# Designing a minibinder against WD repeat domain 41

The target is WD repeat domain 41 from birds (Aves).

Target sequence: RLNWLFKSSVQTIGEEQVQNPYTELLVLKGHQDIVRFLVQIDDYRFASAGDDGIIFLWNAQSGEKLFELHGHTHKITAIAPFFSSDASDENSHLILTASADRTVIVWDCTTGRQVQKVSCFHSTVKCLTVLQRLDVWLSGGSDLCVWNRKLDLLCKTSHLTDAGKNVNDSL

Starting binder sequence: DFYTLKFINVNGRTRLVVYLLDDRTGEPELSIYRVTPAFAARVIRAAAEAGSPREAERALRPLADELVEQRIAERRAR

This is the structural model for those sequences.
């Protein structure tokens, strides 16, 4: 039997009868435009980002705004956490953000500081993928690029299509 | 209406984060919701049956969409 949440809560068992399956706990203020990305960072933190180009880090338990990450000049197009398994690494909690401003910024989630900005892209960076076990990350746009944790470019593959239009081939 | 949603785990508890832009008012809202134990159990089961976090999120989206649609309807009825 497929369990439609509301119908199952109302029809199946009296003690499972749920009139409202969710309760608003916290309202989080600050974004000025559409939020397109919500990403969990760890057990207590998540990030929100979108068309205003600002990334907010939040404490999910208290609703406290931990940081406003300013640096991008256009909408966010991708966001990805990047963690190190080495607990002694000062940069063990990083977050990568990509933007239509043709940059990727690396942020320290603990301090809210920008660690580095990669600005060598020729067009919008449309996607980010982190391969945590390989300690690398990939950027997708006009080119597919592979980077290590130190932000060295390891590999780059360019794809061009009809009339010079770019194809985002994230794999 | 436009919305973005994400299930997260906060200290062992399932939470739903929702961004909602109501077409009628133009007012944005970013909120964190507690979900019922019964709904949380369904989320946990769906995640356990998925082979990856991406597959888990895809399996859970219809459940989240239904909750968001109910929330929109409730706000408009008040």
């Amino acid at each position: 039997r497929l369990n439609w949440l509301f119908k199952s809560s109302v029809q199946t068992i009296g003690e499972e009868q749920v009139q409202n399956p969710y309760t608003e706990l916290l309202v989080l203020k600050g974004h000025q435009d559409i939020v397109r990305f919500l990403v969990q960072i760890d057990d207590y933190r998540f990030a929100s980002a979108g068309d205003d180009g600002i990334i907010f880090l939040w404490n999910a338990q208290s609703g406290e705004k931990l940081f406003e990450l300013h640096g991008h000049t256009h909408k966010i197009t991708a966001i990805a956490p990047f963690f190190s398994s080495d607990a002694s690494d000062e940069n063990s909690h990083l977050i990568l953000t990509a933007s239509a401003d043709r940059t990727v910024i690396v942020w320290d989630c603990t301090t809210g500081r920008q660690v580095q900005k990669v600005s060598c892209f020729h067009s919008t960076v449309k996607c980010l993928t982190v391969l945590q076990r390989l300690d690398v990350w990939l950027s997708g746009g006009s080119d597919l690029c592979v980077w290590n944790r130190k932000l060295d470019l390891l590999c780059k593959t360019s794809h061009l299509t009809d009339a010079g239009k770019n194809v985002n081939d994230s794999l | 209406d436009f919305y973005t949603l994400k299930f997260i785990n906060v200290n062992g508890r399932t939470r739903l984060v929702v961004y909602l832009l109501d077409d009628r008012t133009g007012e944005p809202e970013l909120s964190i919701y507690r979900v019922t134990p019964a709904f949380a159990a369904r989320v946990i089961r769906a995640a356990a049956e998925a082979g990856s976090p991406r597959e888990a999120e895809r399996a859970l989206r219809p459940l989240a969409d239904e909750l968001v649609e109910q929330r929109i309807a409730e706000r408009r009825a008040r």

Every structure and outcome described here comes from computational prediction, and none has been measured.

## The binder's third strand

Round 1. With the starting binder as the reference, what does the substitution L30->W do?

Result: It is predicted to be strongly deleterious. Binder L30 pairs its backbone with target L28 and rests against target L28 and W58. Tryptophan keeps the L28 contacts but trades W58 for target L38 and S48. The binder shifts, its T4 losing target V35 and L38 and its V17 losing target F46. The large double ring probably cannot fit without displacing its neighbours, and L30 stays.

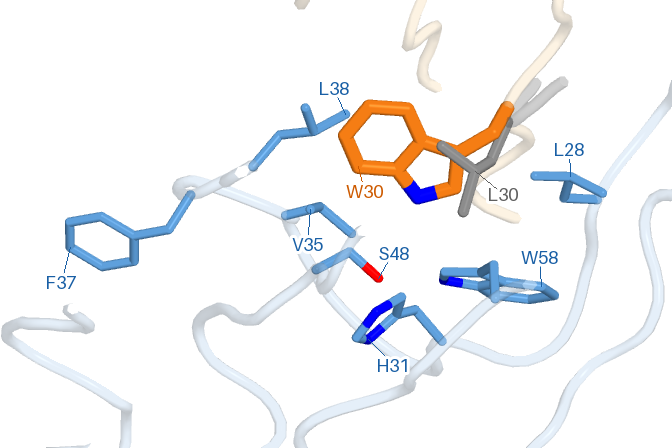
L30->W, with the old side chain in gray, the new one in orange and target residues, including L28, L38, S48 and W58, in blue. Throughout, dashed lines are the polar contacts of just the one model drawn; some don't hold up in repeat predictions, and the text doesn't count them.

Round 2. How does a negative charge at the same position, L30->E, fare?

Result: This substitution is predicted to be highly deleterious and is dropped. Whereas leucine lies against target L28 and W58, the glutamate variant cannot be placed reliably on the target. A likely reason is the cost of burying a charge among nonpolar side chains.

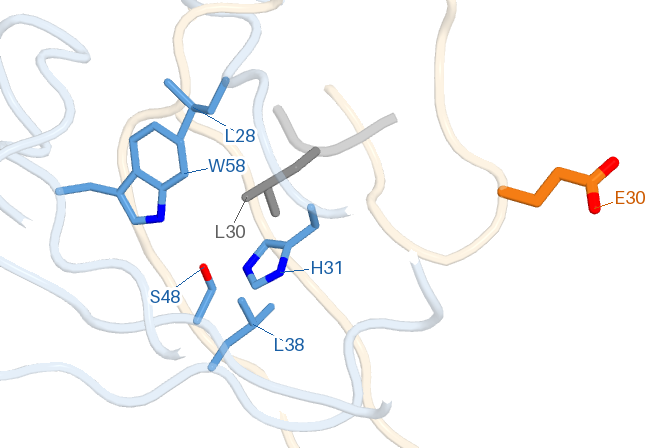
L30->E, overlaid on the earlier pose, with target L28, H31, L38, S48 and W58.

## The sheet and the first helix

Round 3. What follows from N9->P + L21->Y, in the binder's first and second strands?

Result: The pair is predicted to be neutral, so the reference stands. Binder N9 makes a backbone hydrogen bond to target Q40, while proline simply leans on that residue. Binder L21 only grazes target I34, and tyrosine finds no lasting partner. In the shifted pose, binder V35 and F39 reach target Y22 and binder T36 leaves target V18. The effects of the two substitutions cannot be separated.

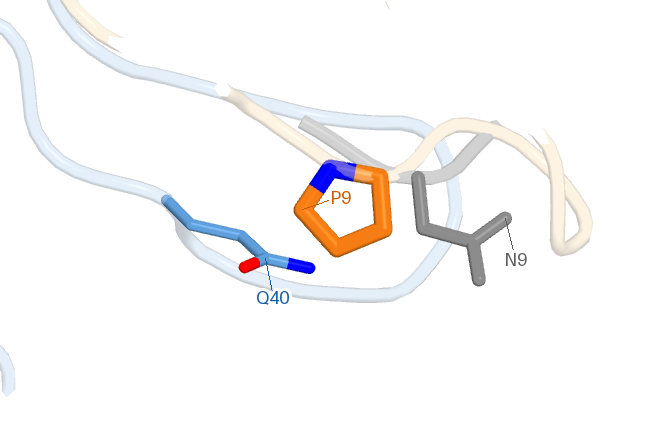
N9->P beside target Q40.

Round 4. Does R42->A, in the binder's first helix, make a difference?

Result: The change is predicted to be neutral and is not kept. Neither arginine nor alanine touches the target consistently. The binder moves and its T36 loses target V18, at no evident cost.

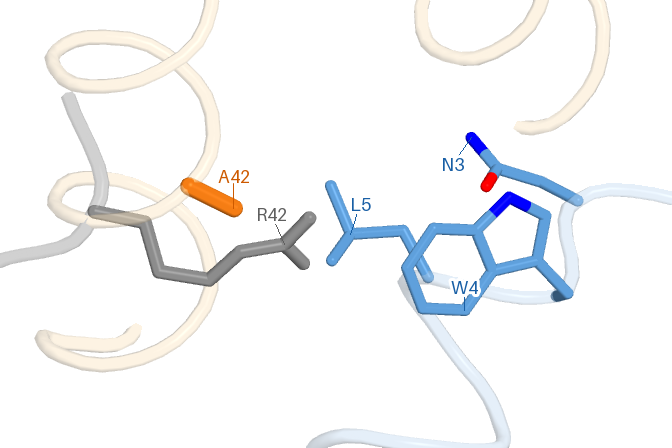
R42->A with target N3, W4 and L5.

Round 5. What happens with a smaller side chain in the third strand, L30->A?

Result: The prediction is strongly deleterious, and leucine remains. No dependable binding arrangement emerges for the variant. A methyl group is presumably too small to cover target L28 and W58 as leucine does, so being nonpolar is not sufficient here.

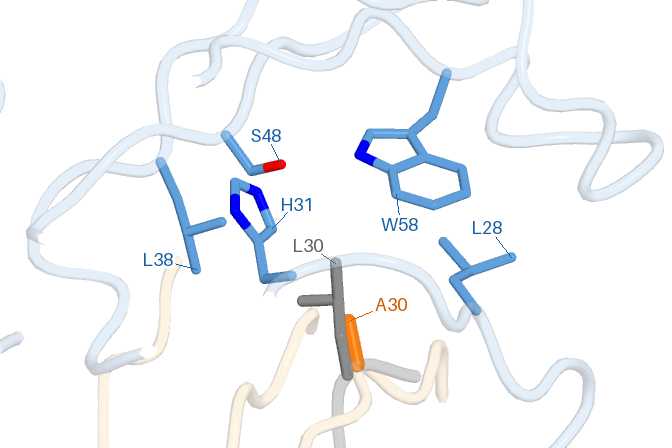
L30->A among target L28, H31, L38, S48 and W58.

Round 6. How does the binder respond to R42->Q?

Result: Glutamine is predicted to be neutral, leaving the reference unchanged. Like arginine, it has no stable target partner, and the shifted pose again parts binder T36 from target V18. The charge at binder position 42 appears to matter little.

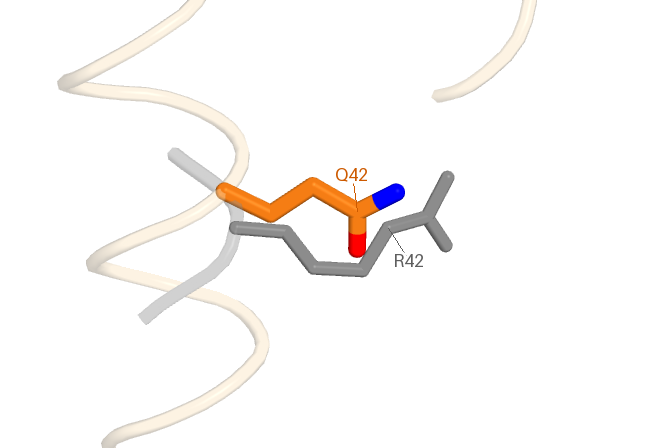
R42->Q, with the old binder overlaid on the new pose and no target residue near enough to draw.

Round 7. What is the effect of V17->Y in the second strand?

Result: It is predicted to be severely deleterious and is discarded. Binder V17 nestles against target L38 and F46, but with tyrosine the binder has no trustworthy pose. The space between the two proteins may be too tight for a large ring bearing a hydroxyl.

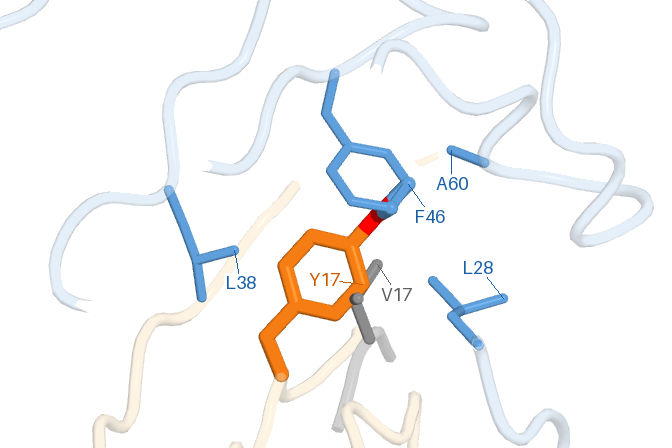
V17->Y with target L28, L38, F46 and A60.

## The loop after the first strand, and the second helix

Round 8. What does N11->R do in the binder's loop?

Result: It is predicted to be beneficial, and this variant becomes the reference. Binder N11 pairs its backbone with target D43 and both touches and hydrogen bonds to target Y44. Arginine retains only the backbone bond. As the pose shifts, binder V35 and F39 meet target Y22 and binder E66 forms a backbone hydrogen bond to it, while binder T36 leaves target V18. The local contacts do not explain the gain. It may come from the repositioning, or from longer-range attraction to acidic target D42 and D43.

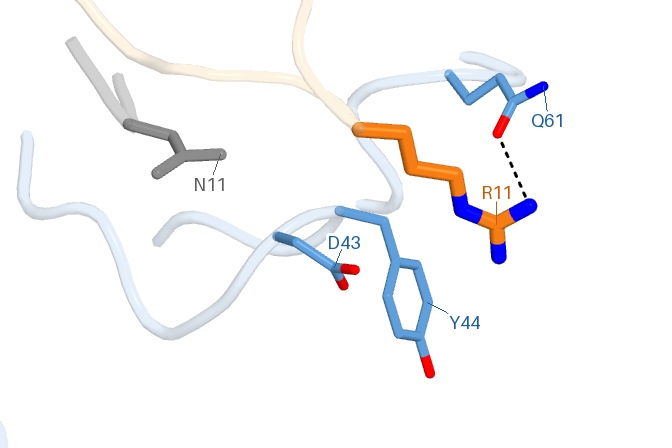
N11->R, with the old binder overlaid on the new pose, near target D43, Y44 and Q61.

Round 9. With R11 in place, how does R71->I in the second helix fare?

Result: Isoleucine is predicted to be strongly beneficial and joins the reference. Binder R71 forms a salt bridge with target E24, whereas I71 lies against target Y22. Binder L67 and Q70 gain target P21, and binder T4 gains target R36, although the Y22 contacts acquired in round 8 disappear. Exposed salt bridges often contribute little because water competes for both charges, so covering the target's P21 and Y22 rings is plausibly worth more.

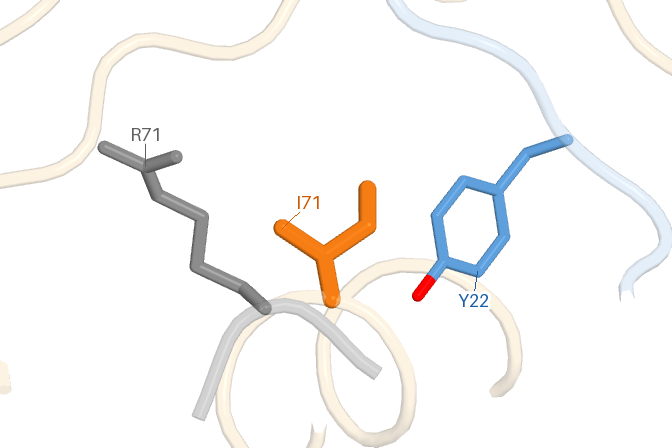
R71->I beside target Y22, with the old binder overlaid on the new pose.

## Across the sheet and its loop

Round 10. Does removing a hydroxyl from the second strand, Y19->F, matter?

Result: The substitution is predicted to be neutral, and Y19 stays. Either ring sits against target I34 and V35, suggesting that the hydroxyl is dispensable. New contacts from binder L21 to target I34 and from binder P28 to target Q32 bring no clear advantage.

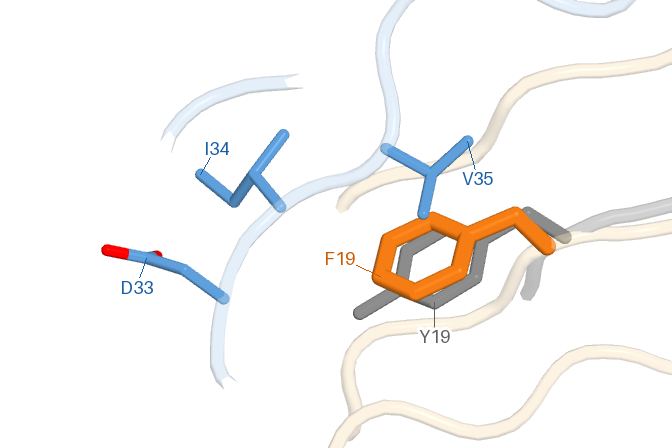
Y19->F with target D33, I34 and V35.

Round 11. What comes of L5->A + R11->V, in the first strand and the following loop?

Result: Together they are predicted to be beneficial, and both enter the reference. Binder position 5 only brushes target L38, whether it holds leucine or alanine. Binder V11 keeps the backbone bond to target D43 and adds contact with target Y44, which arginine lacked. A compact nonpolar group against that ring could explain the gain, but neither substitution is tested alone.

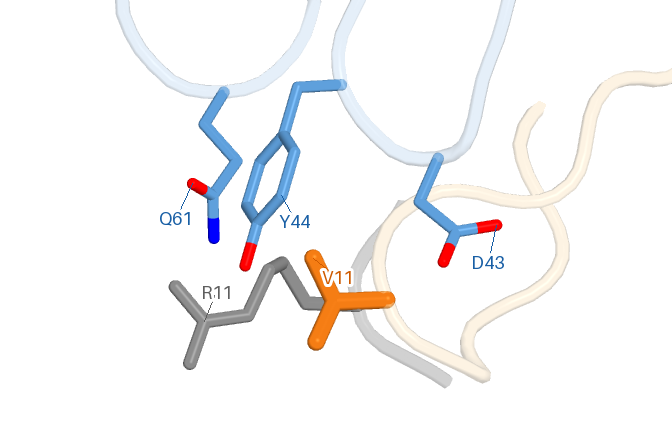
R11->V near target D43, Y44 and Q61.

Round 12. How does the third strand take to L30->F?

Result: Phenylalanine is predicted to be neutral, so leucine is retained. The ring preserves the backbone bond to target L28 and the contacts with target L28 and W58, and also reaches target H31, L38 and S48. Binder S31 gains target E24, while binder E29 loses target V27. Although W, E and A were tried on an earlier reference, the series suggests that this site suits a substantial hydrophobic side chain smaller than tryptophan.

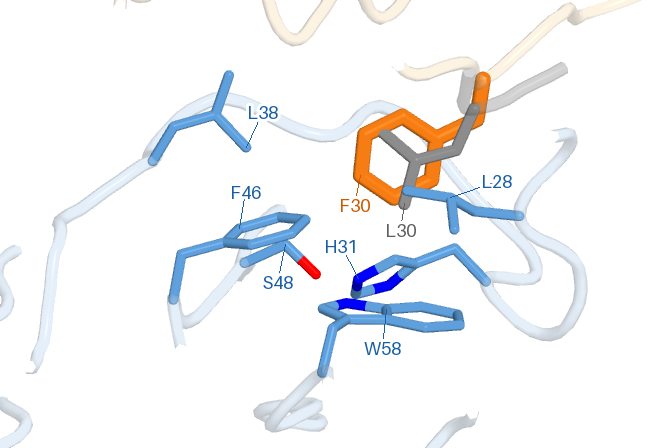
L30->F among target L28, H31, L38, F46, S48 and W58.

Round 13. What does Y19->F do now that the binder carries A5 and V11?

Result: Once more it is predicted to be neutral and is not adopted. Contact with target I34 and V35 persists, and binder L21 and P28 again pick up target I34 and Q32, respectively.

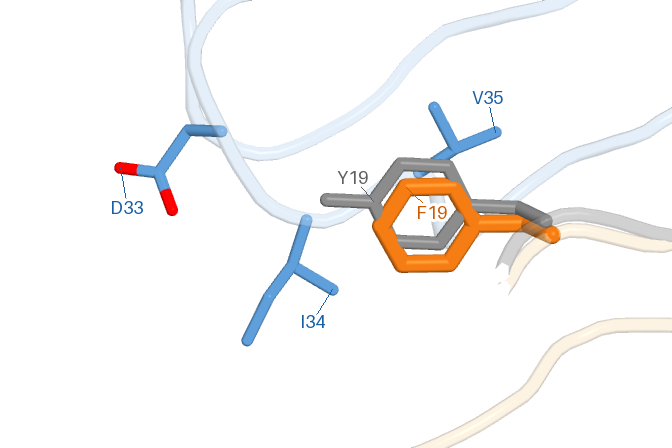
Y19->F beside target D33, I34 and V35.

Round 14. What is the effect of adding a methyl group in the third strand, S31->T?

Result: The predicted effect is neutral, and serine stays. Binder S31 skims target E24, L26 and V27, while threonine makes fuller contact with E24. That extra contact apparently adds little.

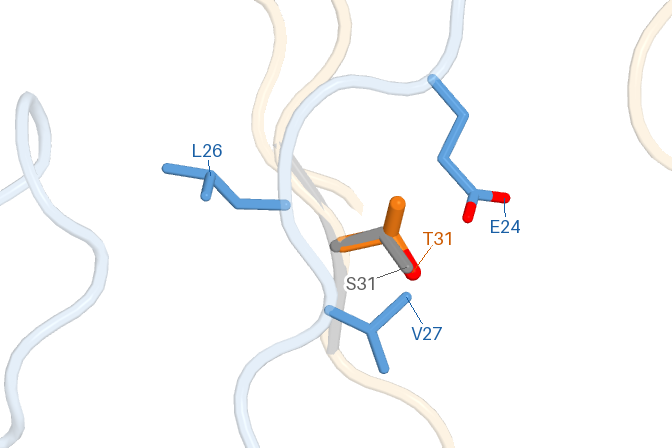
S31->T with target E24, L26 and V27.

Round 15. How does I8->K in the first strand fare?

Result: Lysine is predicted to be strongly deleterious and is rejected. Binder I8 fits against target Q40 and F46, whereas lysine loses F46 and scarcely reaches Q40. The binder shifts, separating its F2 from target I34 and its T4 from target V35 and R36. New contacts, including a hydrogen bond from binder Y19 to the backbone of target V35, do not compensate. A flexible, charged side chain probably cannot anchor the strand on this largely nonpolar surface.

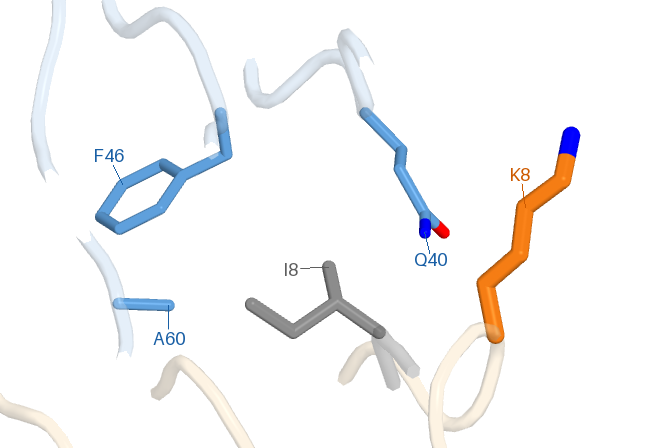
I8->K near target Q40, F46 and A60.

## The whole interface

The best design overall carries L5->A + N11->V + R71->I, a combination predicted to be strongly beneficial relative to the start.

Final binder sequence: DFYTAKFINVVGRTRLVVYLLDDRTGEPELSIYRVTPAFAARVIRAAAEAGSPREAERALRPLADELVEQIIAERRAR

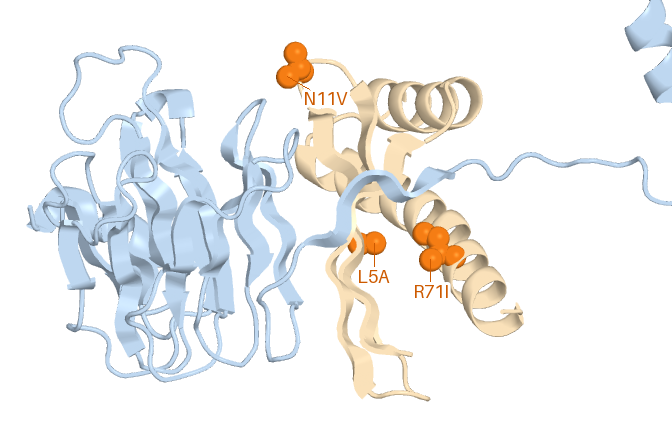
The final complex, with the target in pale blue, the binder in pale orange and the side chains that differ from the start as orange spheres.

The predictions favor a binder whose third strand pairs its backbone, through positions 30, 32 and 34, with the target stretch from T23 to L28, while nonpolar side chains cover target L28, L38, F46 and W58. On the binder, that means isoleucine at 8, a compact valine at 17 and leucine or phenylalanine at 30, alongside I32, which is never varied. Either tyrosine or phenylalanine at binder position 19 serves against target I34 and V35.

At the edges, the predictions favor isoleucine over arginine at binder position 71, against target Y22. They also favor binder V11 beside target Y44, at least in company with binder A5. The changes tried at binder positions 9, 21, 31 and 42 make little predicted difference. What they argue against is a charge at binder position 8 or 30, a bulky ring at 17, and a side chain as small as alanine or as large as tryptophan at 30.